# Fitting a two-helix minibinder to a response regulator

The target was a heavy metal response regulator, a transcription factor of the kind bacteria use in two-component signalling.

Target sequence: MRILIIEDEIKIATYLVKGLKESGYQAECVHLGLQGLEMLKRDQYDLLILDVMLPDIDGWSVLQVLRQFSKIPVIFLTAKDQVMDRVKGLELGADDYLAKPFSYIELLARIKSLLRRQQYLQENELSISDLKMDLVSHKVWRSGKLIELSKTEFNLLRYLLLNKEQIVTRRQIGSEVWNINFDTDTNFIDVAVRRLRSKIDEAYELKLIHTIRGLGYKISVSL

Starting binder, 65 residues long: SEAEKELRLLIRILRKIVKRFRRFLRKARKGKGSEKEYREIIESFRILASFFEDFAEKERRKARQ

The predicted pose of the binder on its target:
């Protein structure tokens, strides 16, 4: 887990870097917002700790630019009592904020919570475009609307999502979804795909499930 | 449009860097300018130029489609 700190107060930045390294993270600091943005664009980081007040540009501007190319969790370090902070933070995509003065233990707890949440989503969610599947709850949404699937429909959609952007054959679908490993009529697969389409695609202009003639099926954003 | 929003953001950032540079020049005329602050401002301009370049390349690709 690699953490970047953008904080102009050198003693605070050094203290945070040392504490995060002792807690098992890779940590680096910079003191300018634009320098931090260059590093975030060049390298992969898992979380950003971002002071709102910086000498070159403010942390709000840093977040706005960052969200053009990255979704990593961001914790703002703020001076207290900004009138529009919560609404502005939500609209800009901030994940948490922490008022100065703060304890290292409090910051560490927020870091662990955000990284744990992101790991949960990576391990337990499949998605493409506005379609989301929660592997734990077995819930599926399209454009935020809950979609009721049968067990077979859920398993079919899961297999398509695990192979998103790739063609899967009827034989592969039969093997992985119905555990059929011999030559047989595959009409039931075409029926299942049609039922799945009626629930996730029919009401929407962007169709996600595609028939690839002579080859099989694909879930993708491209036609 | 998303492109218009991104351009306005980059222009706003440019204005902040120019404001910082004007403050630095006032200090320099009084003999109080620091070499570190000067280098930071020049680096800020270089970095911002790269973001403008990336924006321009992205818009050129859209126009070819």
């Amino acid at each position: 887990m690699r953490i970047l700190i953008i904080e102009d107060e050198i003693k605070i930045a050094t203290y945070l870097v040392k504490g995060l390294k002792e807690s098992g993270y890779q940590a680096e600091c910079v003191h300018l917002g634009l320098q931090g943005l260059e590093m975030l664009k060049r390298d992969q980081y898992d979380l950003l700790i971002l002071d709102v007040m910086l000498p070159d540009i403010d942390g709000w501007s840093v977040l706005q630019v960052l969200r053009q190319f990255s979704k990593i969790p961001v914790i703002f370090l703020t001076a207290k009592d900004q009138v529009m902070d919560r609404v502005k933070g939500l609209e800009l995509g901030a994940d948490d904020y922490l008022a100065k003065p703060f304890s290292y233990i409090e910051l560490l707890a927020r870091i662990k919570s955000l990284l744990r949440r992101q790991q949960y989503l990576q391990e337990n969610e499949l998605s493409i475009s506005d379609l989301k599947m929660d592997l734990v709850s077995h819930k599926v949404w399209r454009s935020g609307k809950l979609i009721e699937l049968s067990k077979t429909e859920f398993n079919l959609l899961r297999y398509l999502l695990l192979n998103k952007e790739q063609i899967v054959t009827r034989r592969q679908i039969g093997s992985e979804v119905w555990n059929i490993n011999f030559d047989t009529d595959t009409n039931f697969i075409d029926v299942a795909v049609r039922r799945l389409r009626s629930k996730i695609d029919e009401a929407y202009e962007l169709k996600l499930i595609h028939t690839i003639r002579g080859l099989g099926y694909k879930i993708s954003v491209s036609l | 449009s998303e492109a218009e929003k991104e351009l306005r953001l980059l222009i706003r950032i440019l204005r902040k860097i120019v404001k910082r540079f004007r403050r630095f020049l006032r200090k320099a005329r009084k003999g109080k300018g620091s070499e570190k602050e000067y280098r930071e401002i020049i680096e800020s301009f270089r970095i911002l130029a790269s973001f403008f370049e990336d924006f321009a390349e992205k818009e050129r690709r859209k126009a070819r489609q």

The site spanned two target helices and their neighbouring loops. Its hydrophobic middle included L34, L37, I57, V65 and F69. Around this lay a loop stretch carrying P55, D56 and D58, and polar helix residues such as E38, K41, S61 and Q64.

All structures and binding outcomes here were computed by a model, and none was measured in a lab. Each step made two changes to the current lead, meaning the best binder so far.

## The hydrophobic middle and its borders

Step 1 changed I to S at position 13 and S to A at position 44, and came out far behind in the prediction. Binder I13 had rested against target L34 and S61, while S44 only grazed the site. The variant could not be placed reliably, plausibly because small, polar serine left hydrophobic surface uncovered.

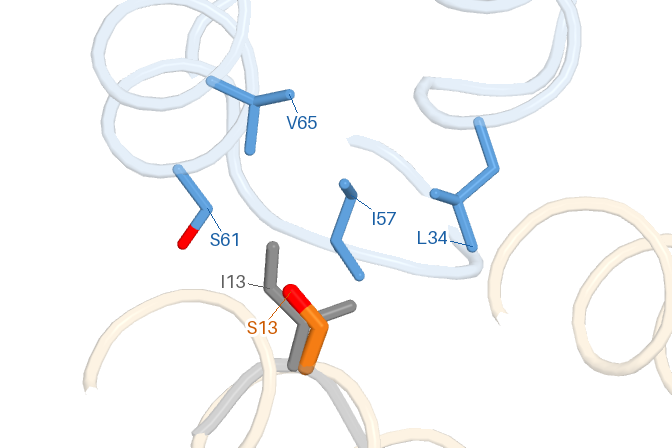
I to S at position 13, overlaid on the earlier pose near target L34, I57 and S61, with the old side chain gray, the new one orange and target residues blue. These views use one predicted model apiece and draw its polar contacts as dashes; the text follows the consensus of the predictions, so the two can differ.

Step 2, R to P at position 20 with F to Y at position 51, was expected to hurt greatly. Binder R20 had lain against target P55 and D56, and F51 among target L37, K41, V65 and F69. No dependable pose emerged. Proline may have disrupted the first helix, or tyrosine's hydroxyl may have been costly to bury.

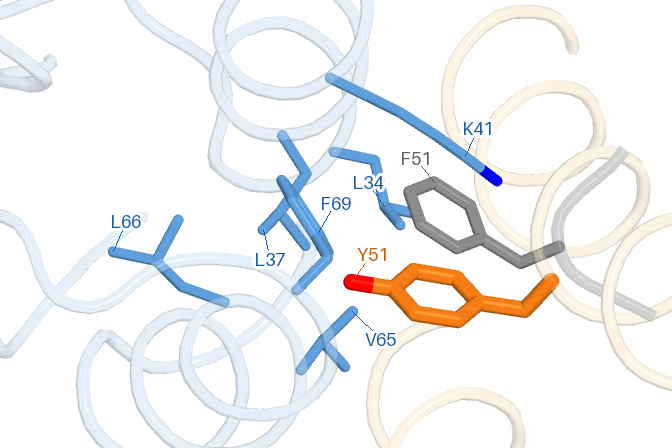
F to Y at position 51, overlaid on the earlier pose near target L37, K41, V65 and F69.

In step 3, R to E at position 20 and E to H at position 40 made the modelled interaction much weaker. Binder E40 had touched target L32, but the new contacts were uncertain. Glutamate at position 20 may have been repelled by target D56.

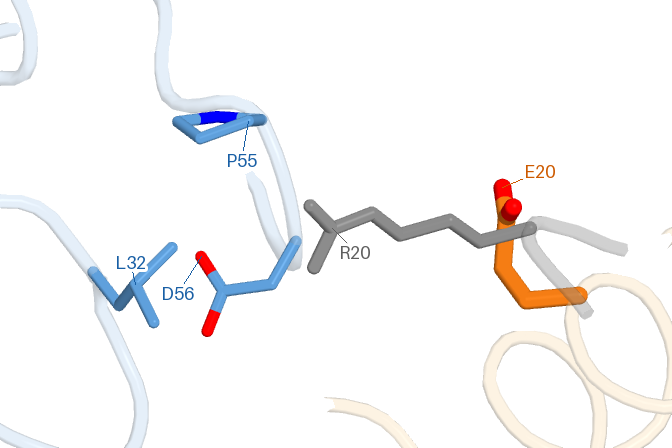
R to E at position 20, beside target L32, P55 and D56.

## Along the binder's first helix

Step 4 changed K to Q at position 16 and K to R at position 19. It came out far ahead in the prediction and became the current lead. Binder K16 had formed a salt bridge with target D58 and a hydrogen bond with S61. Glutamine kept the S61 bond, settled against target I57 and hydrogen-bonded to the backbone of D58. A neutral amide may be easier than a charge to tuck against this loop. Position 19 made no lasting contact either way, so glutamine was the likelier contributor.

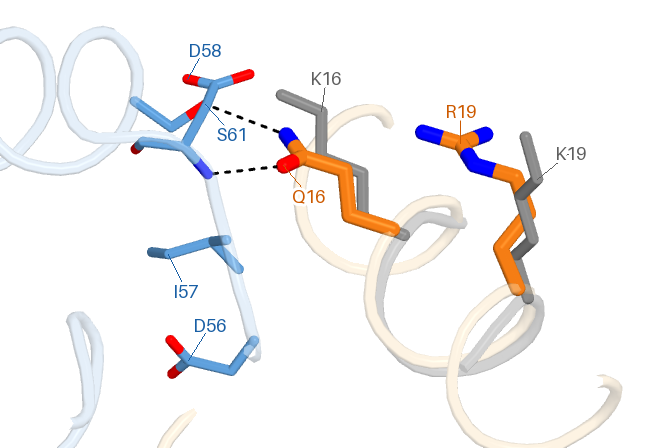
K to Q at position 16 and K to R at position 19, with target I57, D58 and S61.

Step 5, L to T at position 9 with I to L at position 13, was expected to give a much weaker binder. Threonine hydrogen-bonded to target Q64 but lost contact with V65, while the new leucine kept target I57 and S61 but lost L34. Reduced hydrophobic packing probably outweighed the added bond.

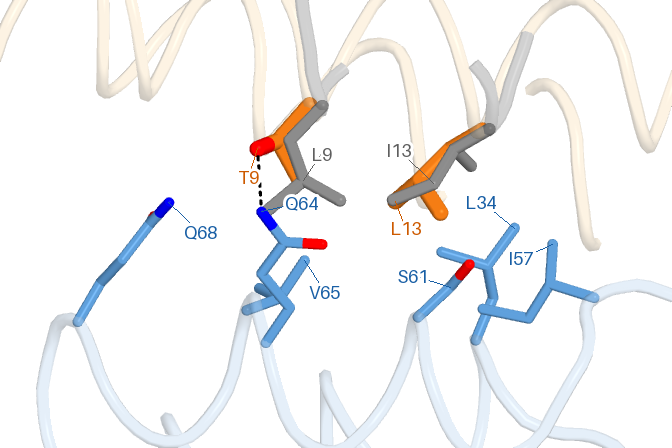
L to T at position 9 and I to L at position 13, with target L34, I57, Q64 and V65.

In step 6, E to D at position 6 and R to M at position 20 left the prediction about level, and neither was kept. Aspartate hydrogen-bonded to target Q68, which glutamate had simply leaned on. Methionine lost arginine's bond to the target P55 backbone but lay against P55 and D56. New hydrogen bonds from binder R23 to that backbone, and from binder S44 to target D56, may have compensated.

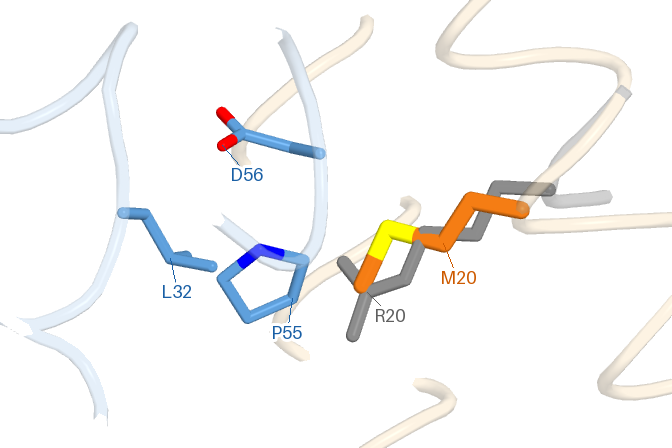
R to M at position 20, beside target L32, P55 and D56.

## The charged rim and the acidic loop

Step 7 changed E to D at position 40 and D to N at position 54, both on the second helix, and the modelled interaction got weaker. Position 40 still touched target L32. Binder D54, however, had formed a salt bridge with target K41, which neutral asparagine hardly reached. That loss was the likelier cause.

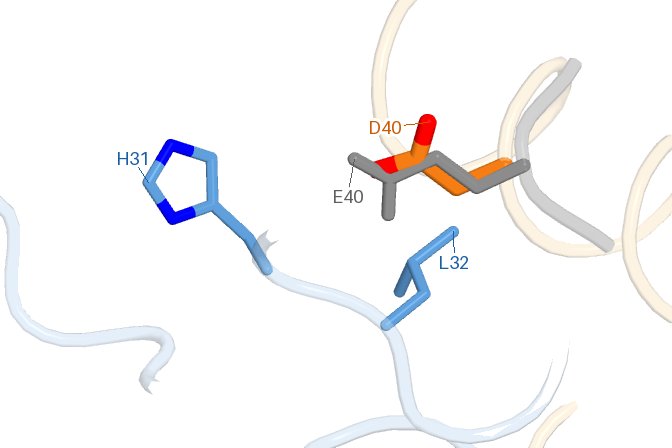
E to D at position 40, beside target H31 and L32.

Step 8 paired Q to K at position 16 with E to D at position 43, and fell far behind in the prediction. It removed the glutamine that gripped the target loop, while position 43, previously close to target E38, stayed negative. With no trustworthy pose, the cause remained uncertain.

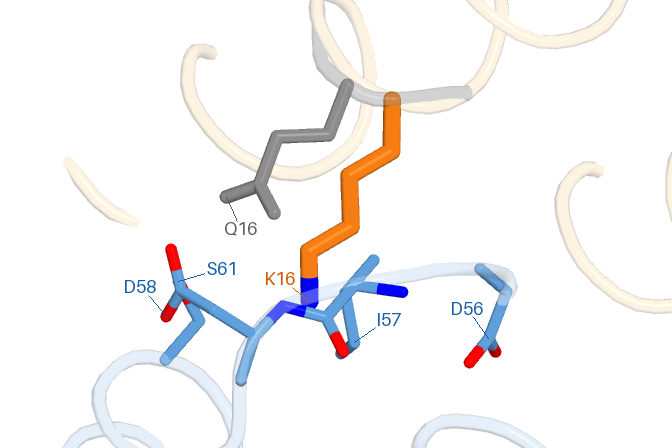
Q to K at position 16, overlaid on the earlier pose near target I57, D58 and S61.

Step 9, Q to Y at position 16 with E to K at position 43, was expected to hurt badly. Lysine could in principle have attracted target E38, but the model found no convincing placement. Tyrosine may have been too bulky to reproduce glutamine's bonds to target D58 and S61.

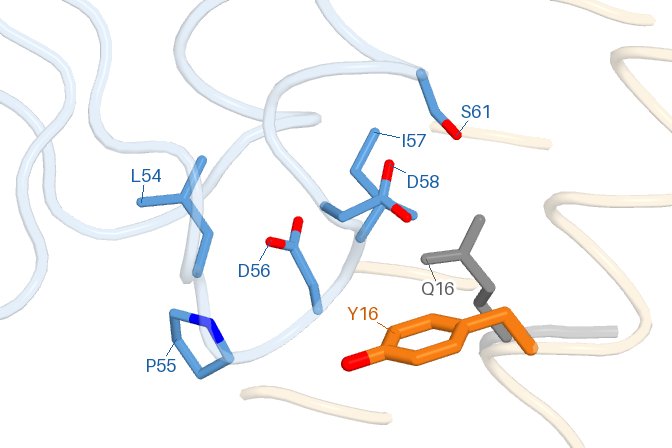
Q to Y at position 16, beside target D56, I57, D58 and S61.

In step 10, Q to K at position 16 and I to M at position 42 made the modelled interaction much weaker. Lysine regained its salt bridge with target D58 but lacked the backbone bond, and binder R20 lost its bond to the target P55 backbone. Position 42 stayed off the interface. Since binder R19 was still present, this strengthened the inference that glutamine had driven the gain in step 4.

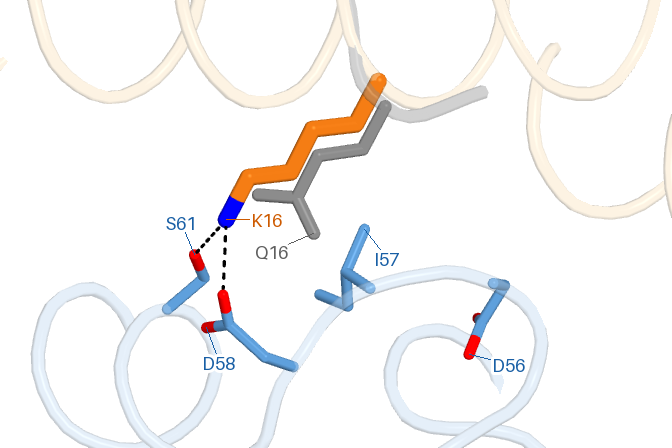
Q to K at position 16, beside target D56, I57, D58 and S61.

## Packing between the target's helices and loop

Step 11 changed I to R at position 17 and D to W at position 54. The prediction hardly moved, and the current lead stayed. Arginine kept isoleucine's contact with target L34 and bonded to the backbone of D56. Tryptophan traded the salt bridge for packing against target K41, Q68 and F69. Losses elsewhere may have cancelled these gains: binder I13 left target L34, and binder Q16 left target I57 and the D58 backbone.

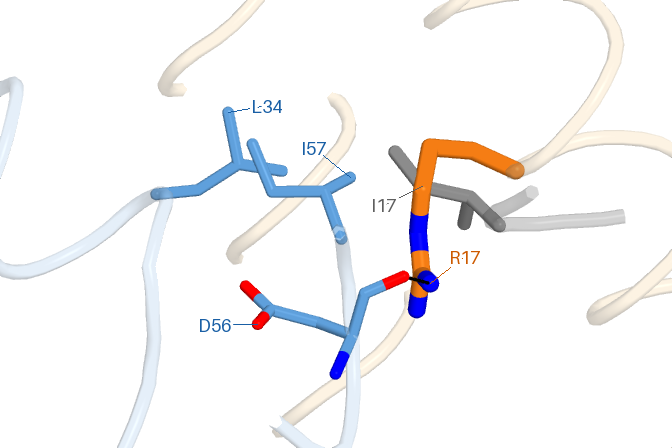
I to R at position 17, beside target L34, D56 and I57.

Step 12, I to V at both positions 13 and 17, was expected to give a stronger binder and became the current lead. Binder V13 still met target L34 and I57, though no longer S61, while V17 only brushed the surface. Binder R20 gained contact with target D56, and binder F51 with target F69. The smaller side chains may have let their neighbours seat better.

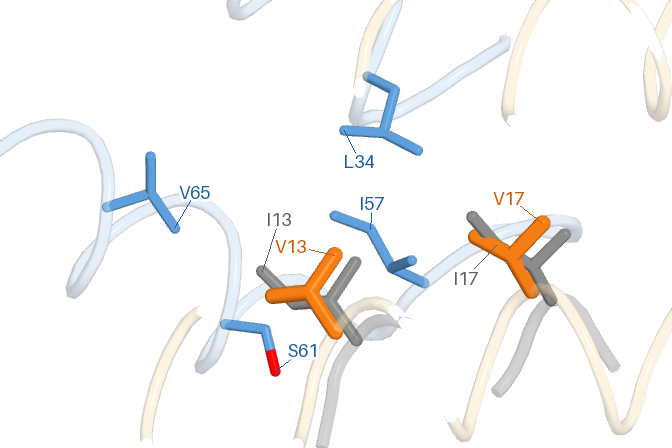
I to V at positions 13 and 17, with target L34, I57, S61 and V65.

Step 13 changed L to K at position 9 and F to Q at position 51, and came out far behind in the prediction. Both original residues had covered target V65. The variant had no reliable pose, probably because polar side chains suited this hydrophobic patch poorly.

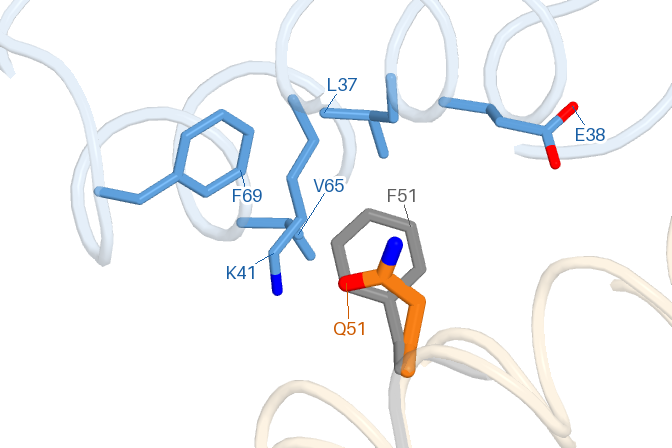
F to Q at position 51, overlaid on the earlier pose near target L37, K41, V65 and F69.

With step 14, R to L at position 20 and S to W at position 44, the modelled interaction got far weaker. The new arrangement was uncertain. Leucine could not supply arginine's bond to the target P55 backbone, and tryptophan may have crowded target L34 and D56, which serine had only skimmed.

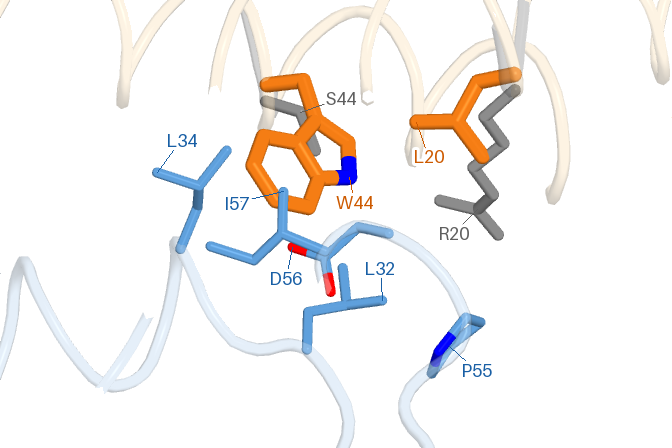
R to L at position 20 and S to W at position 44, overlaid on the earlier pose near target L34, P55 and D56.

Step 15, V to F at position 17 with I to D at position 47, was expected to hurt severely. Binder I47 had nestled against target L34, Q35 and E38. Aspartate there may have been repelled by E38, and phenylalanine may have overfilled valine's space, but no credible pose was available to check either idea.

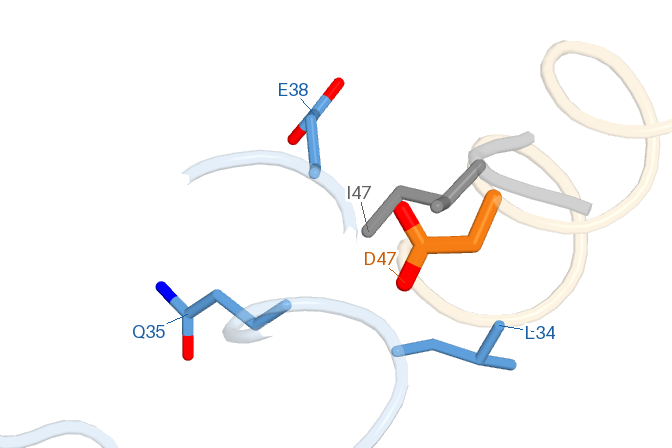
I to D at position 47, overlaid on the earlier pose near target L34, Q35 and E38.

Step 16 changed Q to M at position 16 and R to K at position 23, and landed far behind in the prediction. The variant's placement was unresolved. Binder R23 had scarcely reached target P55, so suspicion fell on methionine, which is close to glutamine in size but lacks its hydrogen-bonding amide.

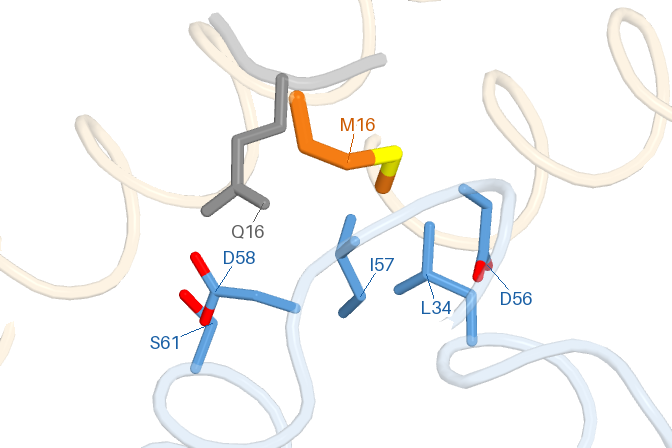
Q to M at position 16, overlaid on the earlier pose near target I57, D58 and S61.

## The whole interface

The best design came from step 12 and carried V13, Q16, V17 and R19. It was expected to be a much stronger binder than the start, and its interface was modelled with confidence.

Final sequence: SEAEKELRLLIRVLRQVVRRFRRFLRKARKGKGSEKEYREIIESFRILASFFEDFAEKERRKARQ

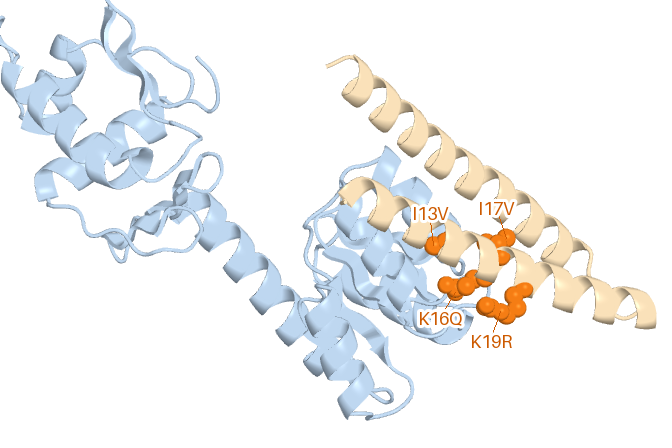
The final complex, with the target pale blue, the binder pale orange and side chains that differ from the start as orange spheres.

Because changes came in pairs, preferences at single positions remained inferences. Over the target's hydrophobic middle, the predictions favored nonpolar binder residues: L9, I47, F51 and a β-branched side chain at position 13, with valines at 13 and 17 doing best. At the loop they favored binder Q16, bonding to target D58 and S61, and binder R20, reaching the target P55 backbone, although methionine at 20 was tolerated in one pairing. At the rim, the best design kept salt bridges from binder R46 to target E38 and from binder D54 to target K41, with tryptophan a possible alternative at 54.

The predictions went against designs with polar replacements at binder positions 9, 13, 47 or 51, large aromatics at 17 or 44, proline, glutamate or leucine at 20, or lysine, tyrosine or methionine in place of glutamine at 16.